Designing an antibody Fv against an MbcA/ParS/Xre family antitoxin

Our target is an MbcA/ParS/Xre antitoxin family protein from Ningiella: MKEIDNLIEHANSKSSQRLLDYLVMTMGDDAETINAWLNTPKKALKNQTPSEQLNTEEGCERVIAMLRKILEQDSRIG

Our starting Fv, numbered sequentially along each chain: VH: EVKLVESGGGLVQPGGSRKLSCAASGFTFDDYIMAWVRQAPGKGPEWVAFIFRDGFLKYYADTVTGRFTISRENAKNTLYLEMSSLRSEDTAMYYCARIGSSYSDGFALDYWGQGTSVTVSS VL: DVVMTQTPLSLPVSLGDQASISCRSSQSLLHSNGNSFLHWYLQKPGQSPKLLIYKVSNRASGVPDRFSGSGSGTDFTLKISRVEAEDLGVYFCSQFLQGRITFGGGTKLEIK

Co-folded model of the target and the binder:
């Protein structure tokens, strides 16, 4: 199962909807790029993947915070 | 039924300021990204800004960056646009708009208000 | 920024005609999953724009099936199979890419 499909399945939570907004804003409507990012270990997550964080509200908020930092540093945002 | 009602427009001199408001009803306001879009007479629409559901992330068109501020009060179901250093090219009808689902609808502007007119003239 | 170019600027028709409106983007809107964030709006005289088609080919709620959208990459088309009086107005395409929204300049559908 693609990670983005699992996230859409849970889209009735506010955290899941916010996470989808941040993922699409950062990476576009590109399920392959989004899934690759979600399954790639991140140093900021102690070498865990973002997908491993998504089973709790606290974990989702950590991933959102990562994406927010990426977006804040991107000059294309304005 | 989704309803967006803009207010606060009017005539303003160049260099002046104006704050627009948009009252939202008929939907859960804090579940949606909200936008301002303007349309000069005889021209196509121009996106001005949008603001994420929790008010944290804000995006602006290059033509307004540094001069305009988008904000929201979720408790009051109200979207705002603070405009400063206004120029003649800011003259337009200003629309409040709702962005539907990001992934499913591709950030389409699924509902628009009737607009409030801002005229910048010396 | 992505520039959206619409043709024609004005499209005179008789009621019942088929109409075809073109929208071209300055860069590809195609994602690896085949989707494009390309939308169409109709602005009737004296009204605000209303969403007509989203993501190339999906009709918004209440939009008749005589409206259809197609296209890929940089070239997109809106077709109206049989124009009715309520279809008259200005049509705008738009795109969303990397946090920015841009619109075409519009195509006015009007009676000959």

Every structure and effect described here is a prediction from a structural model, plausible but not verified by experiment.

1. We begin with VH F52Y and VH Y103L, and the predicted effect is negative. In the starting design, our baseline, VH F52 in CDR-H2 rests against the helical target residues D21, Y22 and M25, while VH Y103 in CDR-H3 lies against target V24. The variant cannot be placed on the target with confidence, so we have no new contacts to read. An added hydroxyl may fit poorly at the first site, or leucine may be a poor substitute for the ring at the second.

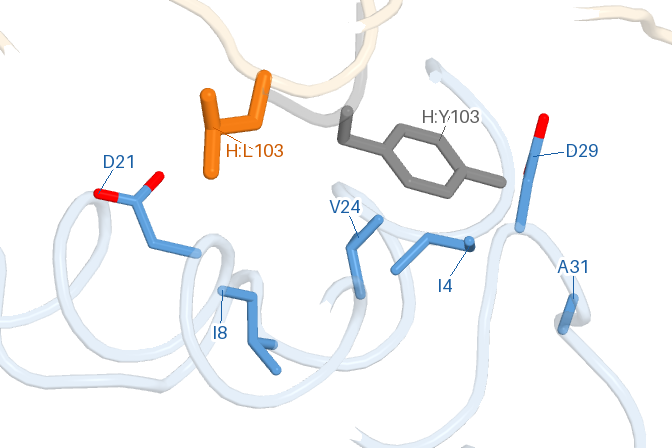
VH Y103L near target residues including D21, V24 and D29, with the old side chain in gray, the new one in orange and the target's residues in blue. The close-ups each come from a single predicted structure, whose polar contacts are dashed; the text counts only contacts that most of the models share.

2. The change VL S32D, in CDR-L1, has a negative predicted effect. The serine makes a hydrogen bond to target D30, in a loop that also carries D29. With aspartate, the model finds no reliable binding arrangement. The likely reason is that we have put a negative charge beside an acidic loop.

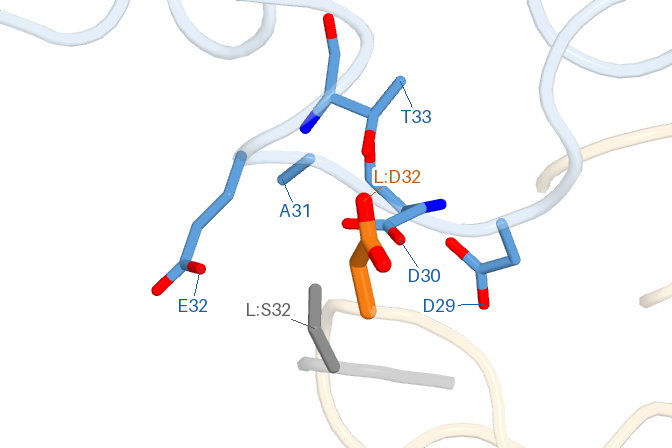
VL S32D laid onto the earlier design's pose, with target D29, D30 and E32 among the residues drawn.

3. Now take VH F56L with VL S32N. The predicted effect is positive, and this variant becomes the baseline. In CDR-H2, the phenylalanine lies against target R68 and E72, whereas leucine keeps only R68. In CDR-L1, the serine's hydrogen bond to target D30 gives way to an asparagine that just grazes D29 and D30. These contacts do not explain the gain, and we cannot assign it to either change. We can say that a neutral amide is tolerated beside the acidic loop.

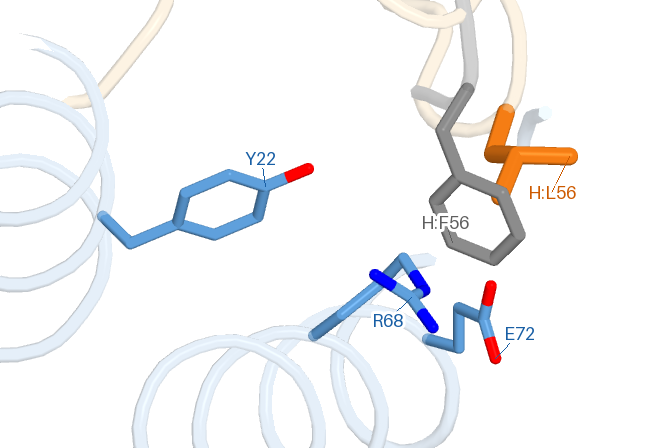
VH F56L with target Y22, R68 and E72.

4. For VH K58F together with VL G99I, the predicted effect is negative. VH position 58, in CDR-H2, only brushes the target's C-terminal tail, at I77 and G78 as lysine and at R76 and I77 as phenylalanine. In CDR-L3, isoleucine turns the glycine's faint touch on target M25 into real packing. VH D62 also gains a salt bridge to target R76, and VH F107 meets target D21, but VL H31 loses a hydrogen bond to target D29. That loss may matter, or the branched side chain may strain a loop that suits glycine. Added packing does not guarantee a better design.

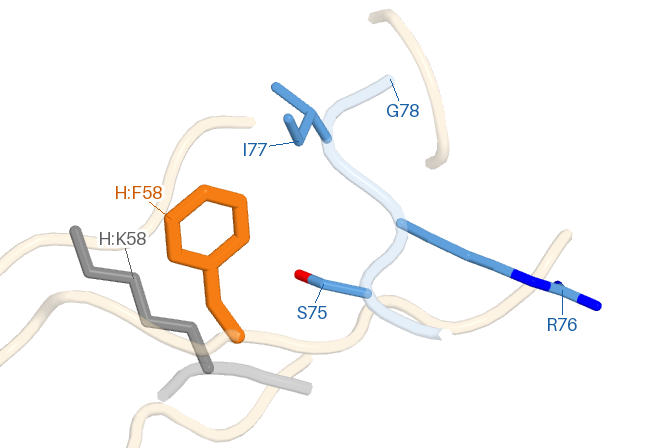
VH K58F with target S75, R76, I77 and G78.

5. Pairing VH S102E with VL N33D gives a negative predicted effect. In the baseline, VH S102 in CDR-H3 hydrogen-bonds to target D21, and VL N33 in CDR-L1 does the same to target D29. The new glutamate sits near the like charge of target D5, and the new aspartate finds no lasting partner. VL H31 lets go of target D29 too, and VH Y103 leaves target I4. Both changes swap a hydrogen-bond donor for an acid near target carboxylates, so repulsion is a reasonable inference.

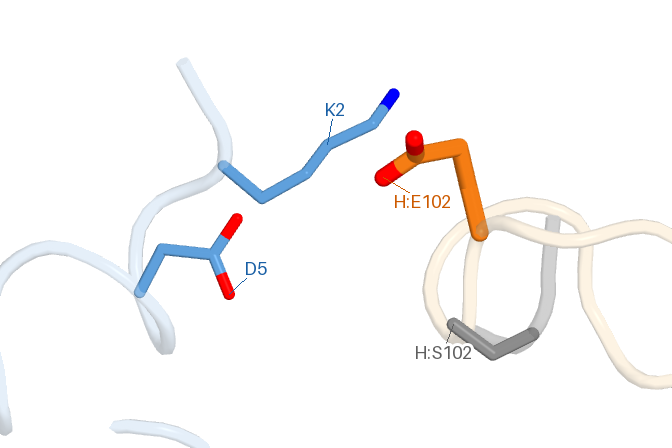
VH S102E, with the old binder laid onto the new pose, beside target K2 and D5.

6. Next come VH F52S, VH S104A and VL F37L, whose joint predicted effect is negative. In the baseline, VH F52 covers target D21, Y22 and M25, VL F37 in CDR-L1 leans on target D29, and VH S104 in CDR-H3 has no stable contact. The variant's placement is too uncertain to interpret. Removing the aromatic rings probably costs more than changing the serine, although we cannot separate the contributions.

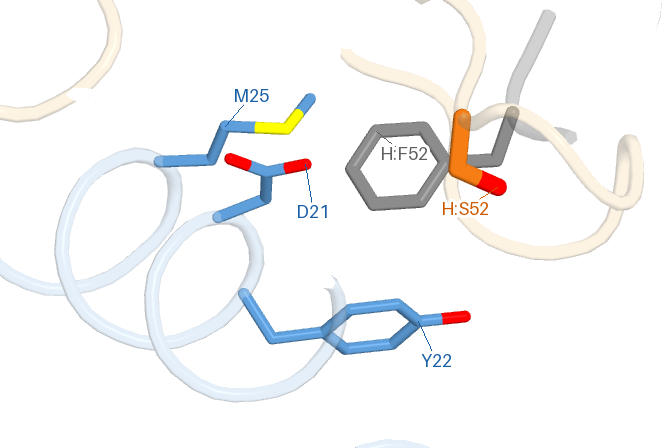
VH F52S with target D21, Y22 and M25.

7. With VH F107V alone, the predicted effect is negative. This CDR-H3 phenylalanine presses against target V24 and M25, a hydrophobic patch on the helix. Valine makes no sustained contact, and the hydrogen bond from VL N33 to target D29 also disappears. Valine is hydrophobic too, so the likely problem is reach: it is too short to span the gap.

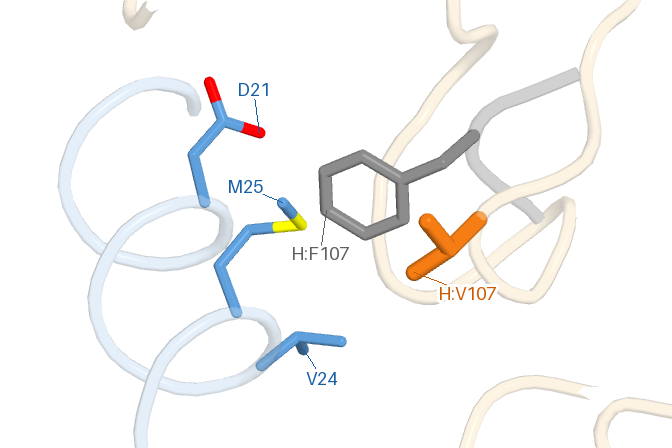
VH F107V with target D21, V24 and M25.

8. Combine VH R53Q, VH S102R and VL Q98L, and the predicted effect is strongly positive. All are carried into a new baseline. In CDR-H2, VH R53 lies along target Q17 and R18 and forms a salt bridge with D21. Glutamine stays against R18 and holds D21 by a hydrogen bond instead. At VH position 102, the serine's bond to target D21 is replaced by arginine packing against Q17. VL position 98, in CDR-L3, has no persistent contact before or after. Nearby, VH D54 settles against target R18, and VL N33 gains packing and a backbone hydrogen bond at target D29, though VL H31 loses its bond there. Glutamine may help by serving target D21 without putting a positive charge beside R18, but no change is tested alone, so the credit belongs to the set.

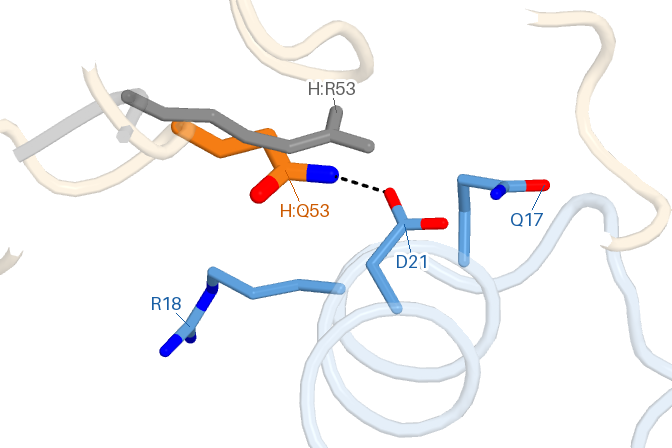
VH R53Q with target Q17, R18 and D21.

9. The predicted effect of VH F50D plus VH F107L is strongly negative. Both phenylalanines, one in CDR-H2 and one in CDR-H3, pack against target M25, and VH F107 also covers V24. Aspartate makes no stable contact, leucine merely skims target D21, and the binder shifts. VH R102 picks up target D21 and V24, and VH Y103 bonds to target D29, but VH I33, VH D54 and VL N32 lose contacts with target D21, R18 and D30, respectively. The new interactions apparently cannot make up for stripping aromatic cover from the methionine.

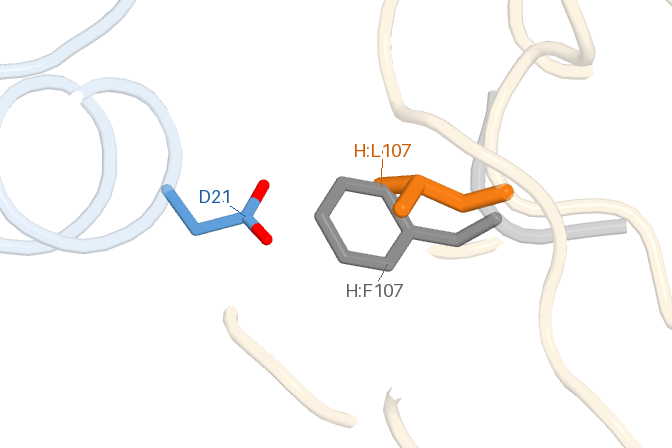
VH F107L, with the old binder laid onto the new pose, beside target D21.

10. Here we have VH Y59K, in CDR-H2, and its predicted effect is negative. The tyrosine touches target M25 and L71 only lightly in this baseline. Lysine makes a hydrogen bond to the backbone of L71, and VH D30 gains a salt bridge to target K14, but VL N33 loses a hydrogen bond to target D29. The balance is not obvious from the contacts. Perhaps a ring suits this hydrophobic edge better than a charge does.

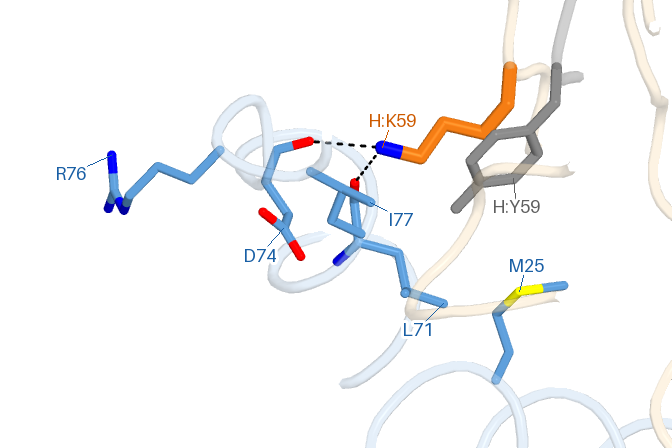
VH Y59K with target M25, L71, D74, R76 and I77.

11. For VH S104Y, the predicted effect is essentially neutral, and we keep the baseline. Neither serine nor tyrosine holds a steady contact with the target. VH Y103 gains packing on target D29, and VL H31 bonds to that residue's backbone, with no clear overall benefit. This CDR-H3 position seems to have room for a large side chain but little use for one.

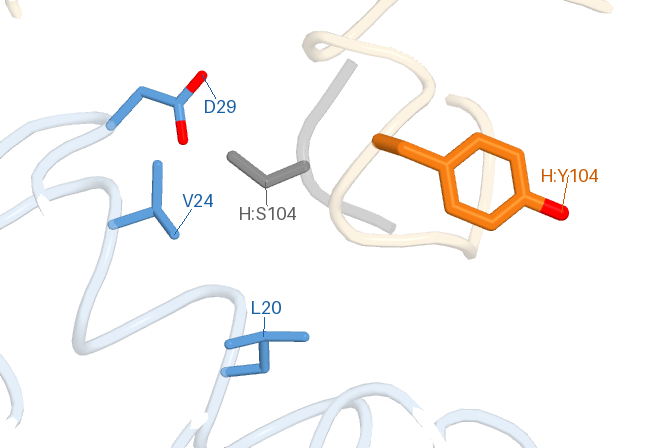
VH S104Y with target L20, V24 and D29.

12. This variant carries VH F107W, VL N32T and VL N33Y, and the predicted effect is negative. Tryptophan keeps the phenylalanine's contacts with target V24 and M25, adding packing and a hydrogen bond at D21. In CDR-L1, however, threonine trades the asparagine's hold on target D30 for a bond to the D29 backbone, and tyrosine gives up the bonds to D29 to lie against target A31. The binder moves. VH R102 reaches target V24 and D29, while VL N35 and VL K55 lose D29, and VL F37 loses V24. Disruption of the light chain's polar network is a plausible cause, so we cannot judge tryptophan by itself.

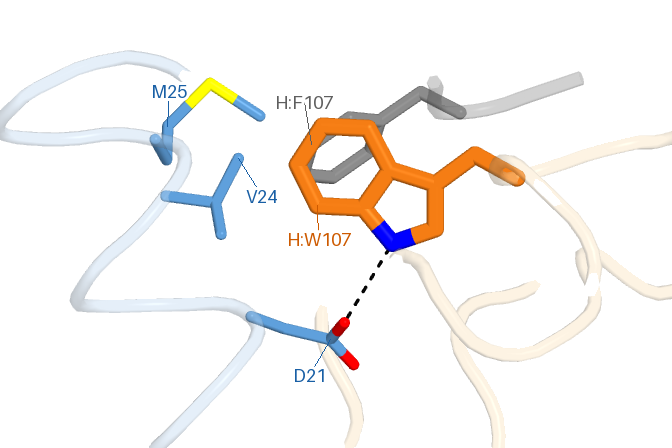
VH F107W with target D21, V24 and M25.

13. A single change in CDR-H3, VH D105P, has a positive predicted effect and gives us a new baseline. The aspartate has no regular partner, whereas proline packs against target M1. Around it, VH R102 gains a salt bridge to target D5, VH S101 packs against target Q17, and VH D31 makes a backbone hydrogen bond with Q17, although VH F107 slips off target V24. Proline may hold the loop in a useful shape, and removing a negative charge may also help against this acidic surface.

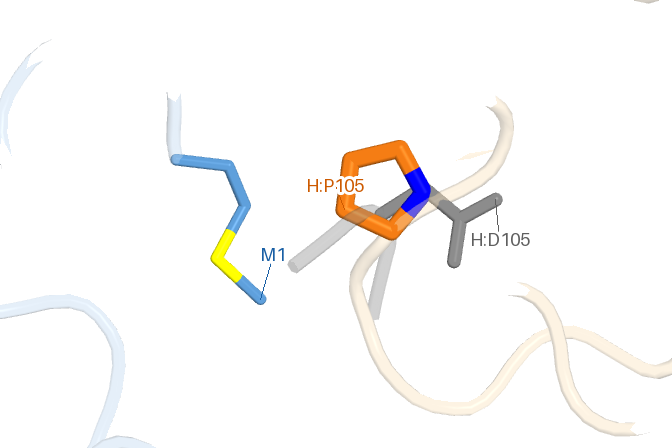
VH D105P with target M1.

14. With VH F52I and VH R102K, the predicted effect is negative by a wide margin. Isoleucine retains target Y22 and M25 but loses the ring's contact with D21. Arginine has a salt bridge to target D5, a hydrogen bond to S16 and packing against Q17, while lysine only brushes Q17 and D21. The binder repositions, bringing VH Y59 onto target I77 and VH Y103 onto target D5 and L20. Meanwhile, VH D31 and VH S101 lose their hold on target Q17, and VH P105 leaves target M1. Lysine keeps the charge, so arginine's broad, hydrogen-bonding head may be what counts, though the missing ring could equally be responsible.

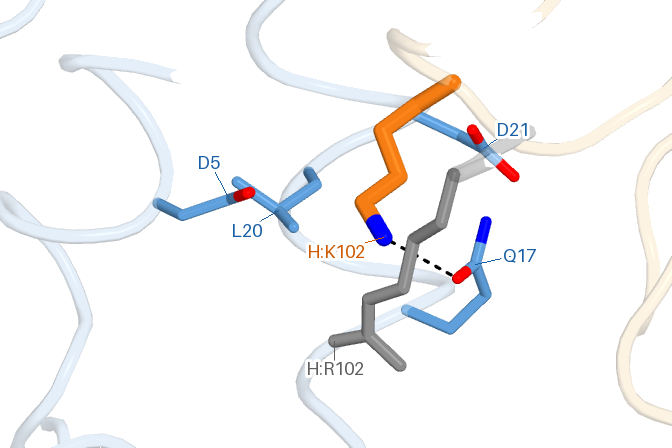
VH R102K, with the old binder laid onto the new pose, beside target D5, Q17, L20 and D21.

15. Turning to VH P105G, we get a negative predicted effect. Glycine loses the proline's contact with target M1, and the hydrogen bonds from VH S101 to target D21 and from VH R102 to target S16 go as well. VH F107 gains packing on target D21 and V24, and VL L98 on target R76, without making up the difference. Glycine is uncharged too, so proline's advantage probably involves its rigidity or its packing, beyond simply removing the aspartate.

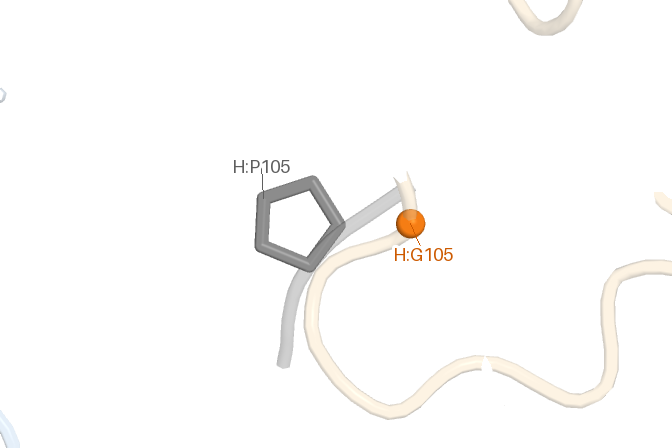
VH P105G, with the old binder laid onto the new pose and no target residue close enough to be drawn.

The best design is therefore variant 13, which carries VH R53Q, F56L, S102R and D105P, along with VL S32N and Q98L. It is predicted to be far better than the start, and its interface is modelled with confidence.

Here is its sequence: VH: EVKLVESGGGLVQPGGSRKLSCAASGFTFDDYIMAWVRQAPGKGPEWVAFIFQDGLLKYYADTVTGRFTISRENAKNTLYLEMSSLRSEDTAMYYCARIGSRYSPGFALDYWGQGTSVTVSS VL: DVVMTQTPLSLPVSLGDQASISCRSSQSLLHNNGNSFLHWYLQKPGQSPKLLIYKVSNRASGVPDRFSGSGSGTDFTLKISRVEAEDLGVYFCSQFLLGRITFGGGTKLEIK

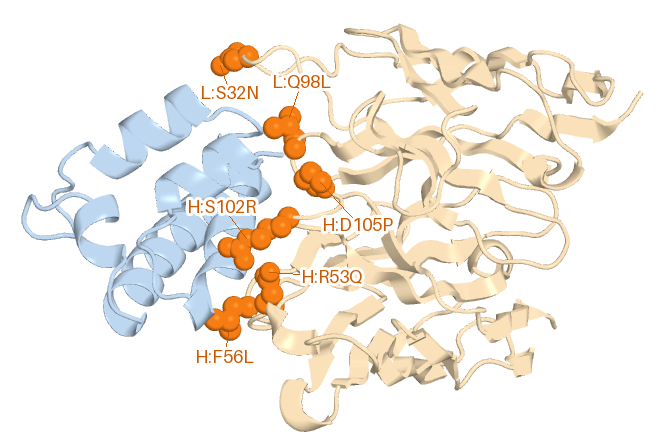
The whole final complex, with the target in pale blue, the binder in pale orange and the side chains that differ from the start as orange spheres.

So what does this target want? At the center, the predictions favor aromatic cover for target M25, supplied by VH F50, F52, Y59 and F107 and by VL F96. The clearest evidence is at VH F107 and VH Y59, each changed alone. Beside them, VH L57 packs against target Y22 and L71, and leucine is enough at VH position 56 against target R68.

Along the helix, the predictions favor neutral hydrogen-bond donors for target D21, from VH Q53 and VH S101, and an acid at VH D54 for target R18 and R68. Toward the target's N-terminus, they favor proline at VH position 105 and, on evidence from combined changes, arginine at VH position 102. The acidic loop at target D29 and D30 is best served in the model by VL N32, N33 and N35, supported by the charge of VL K55 and the rings of VL H31 and F37.

The predictions argue against placing acids near target D5, D29 or D30, shrinking the rings around target M25, making CDR-H3 flexible at VH position 105, and accepting new contacts at the expense of the light chain's hold on the acidic loop.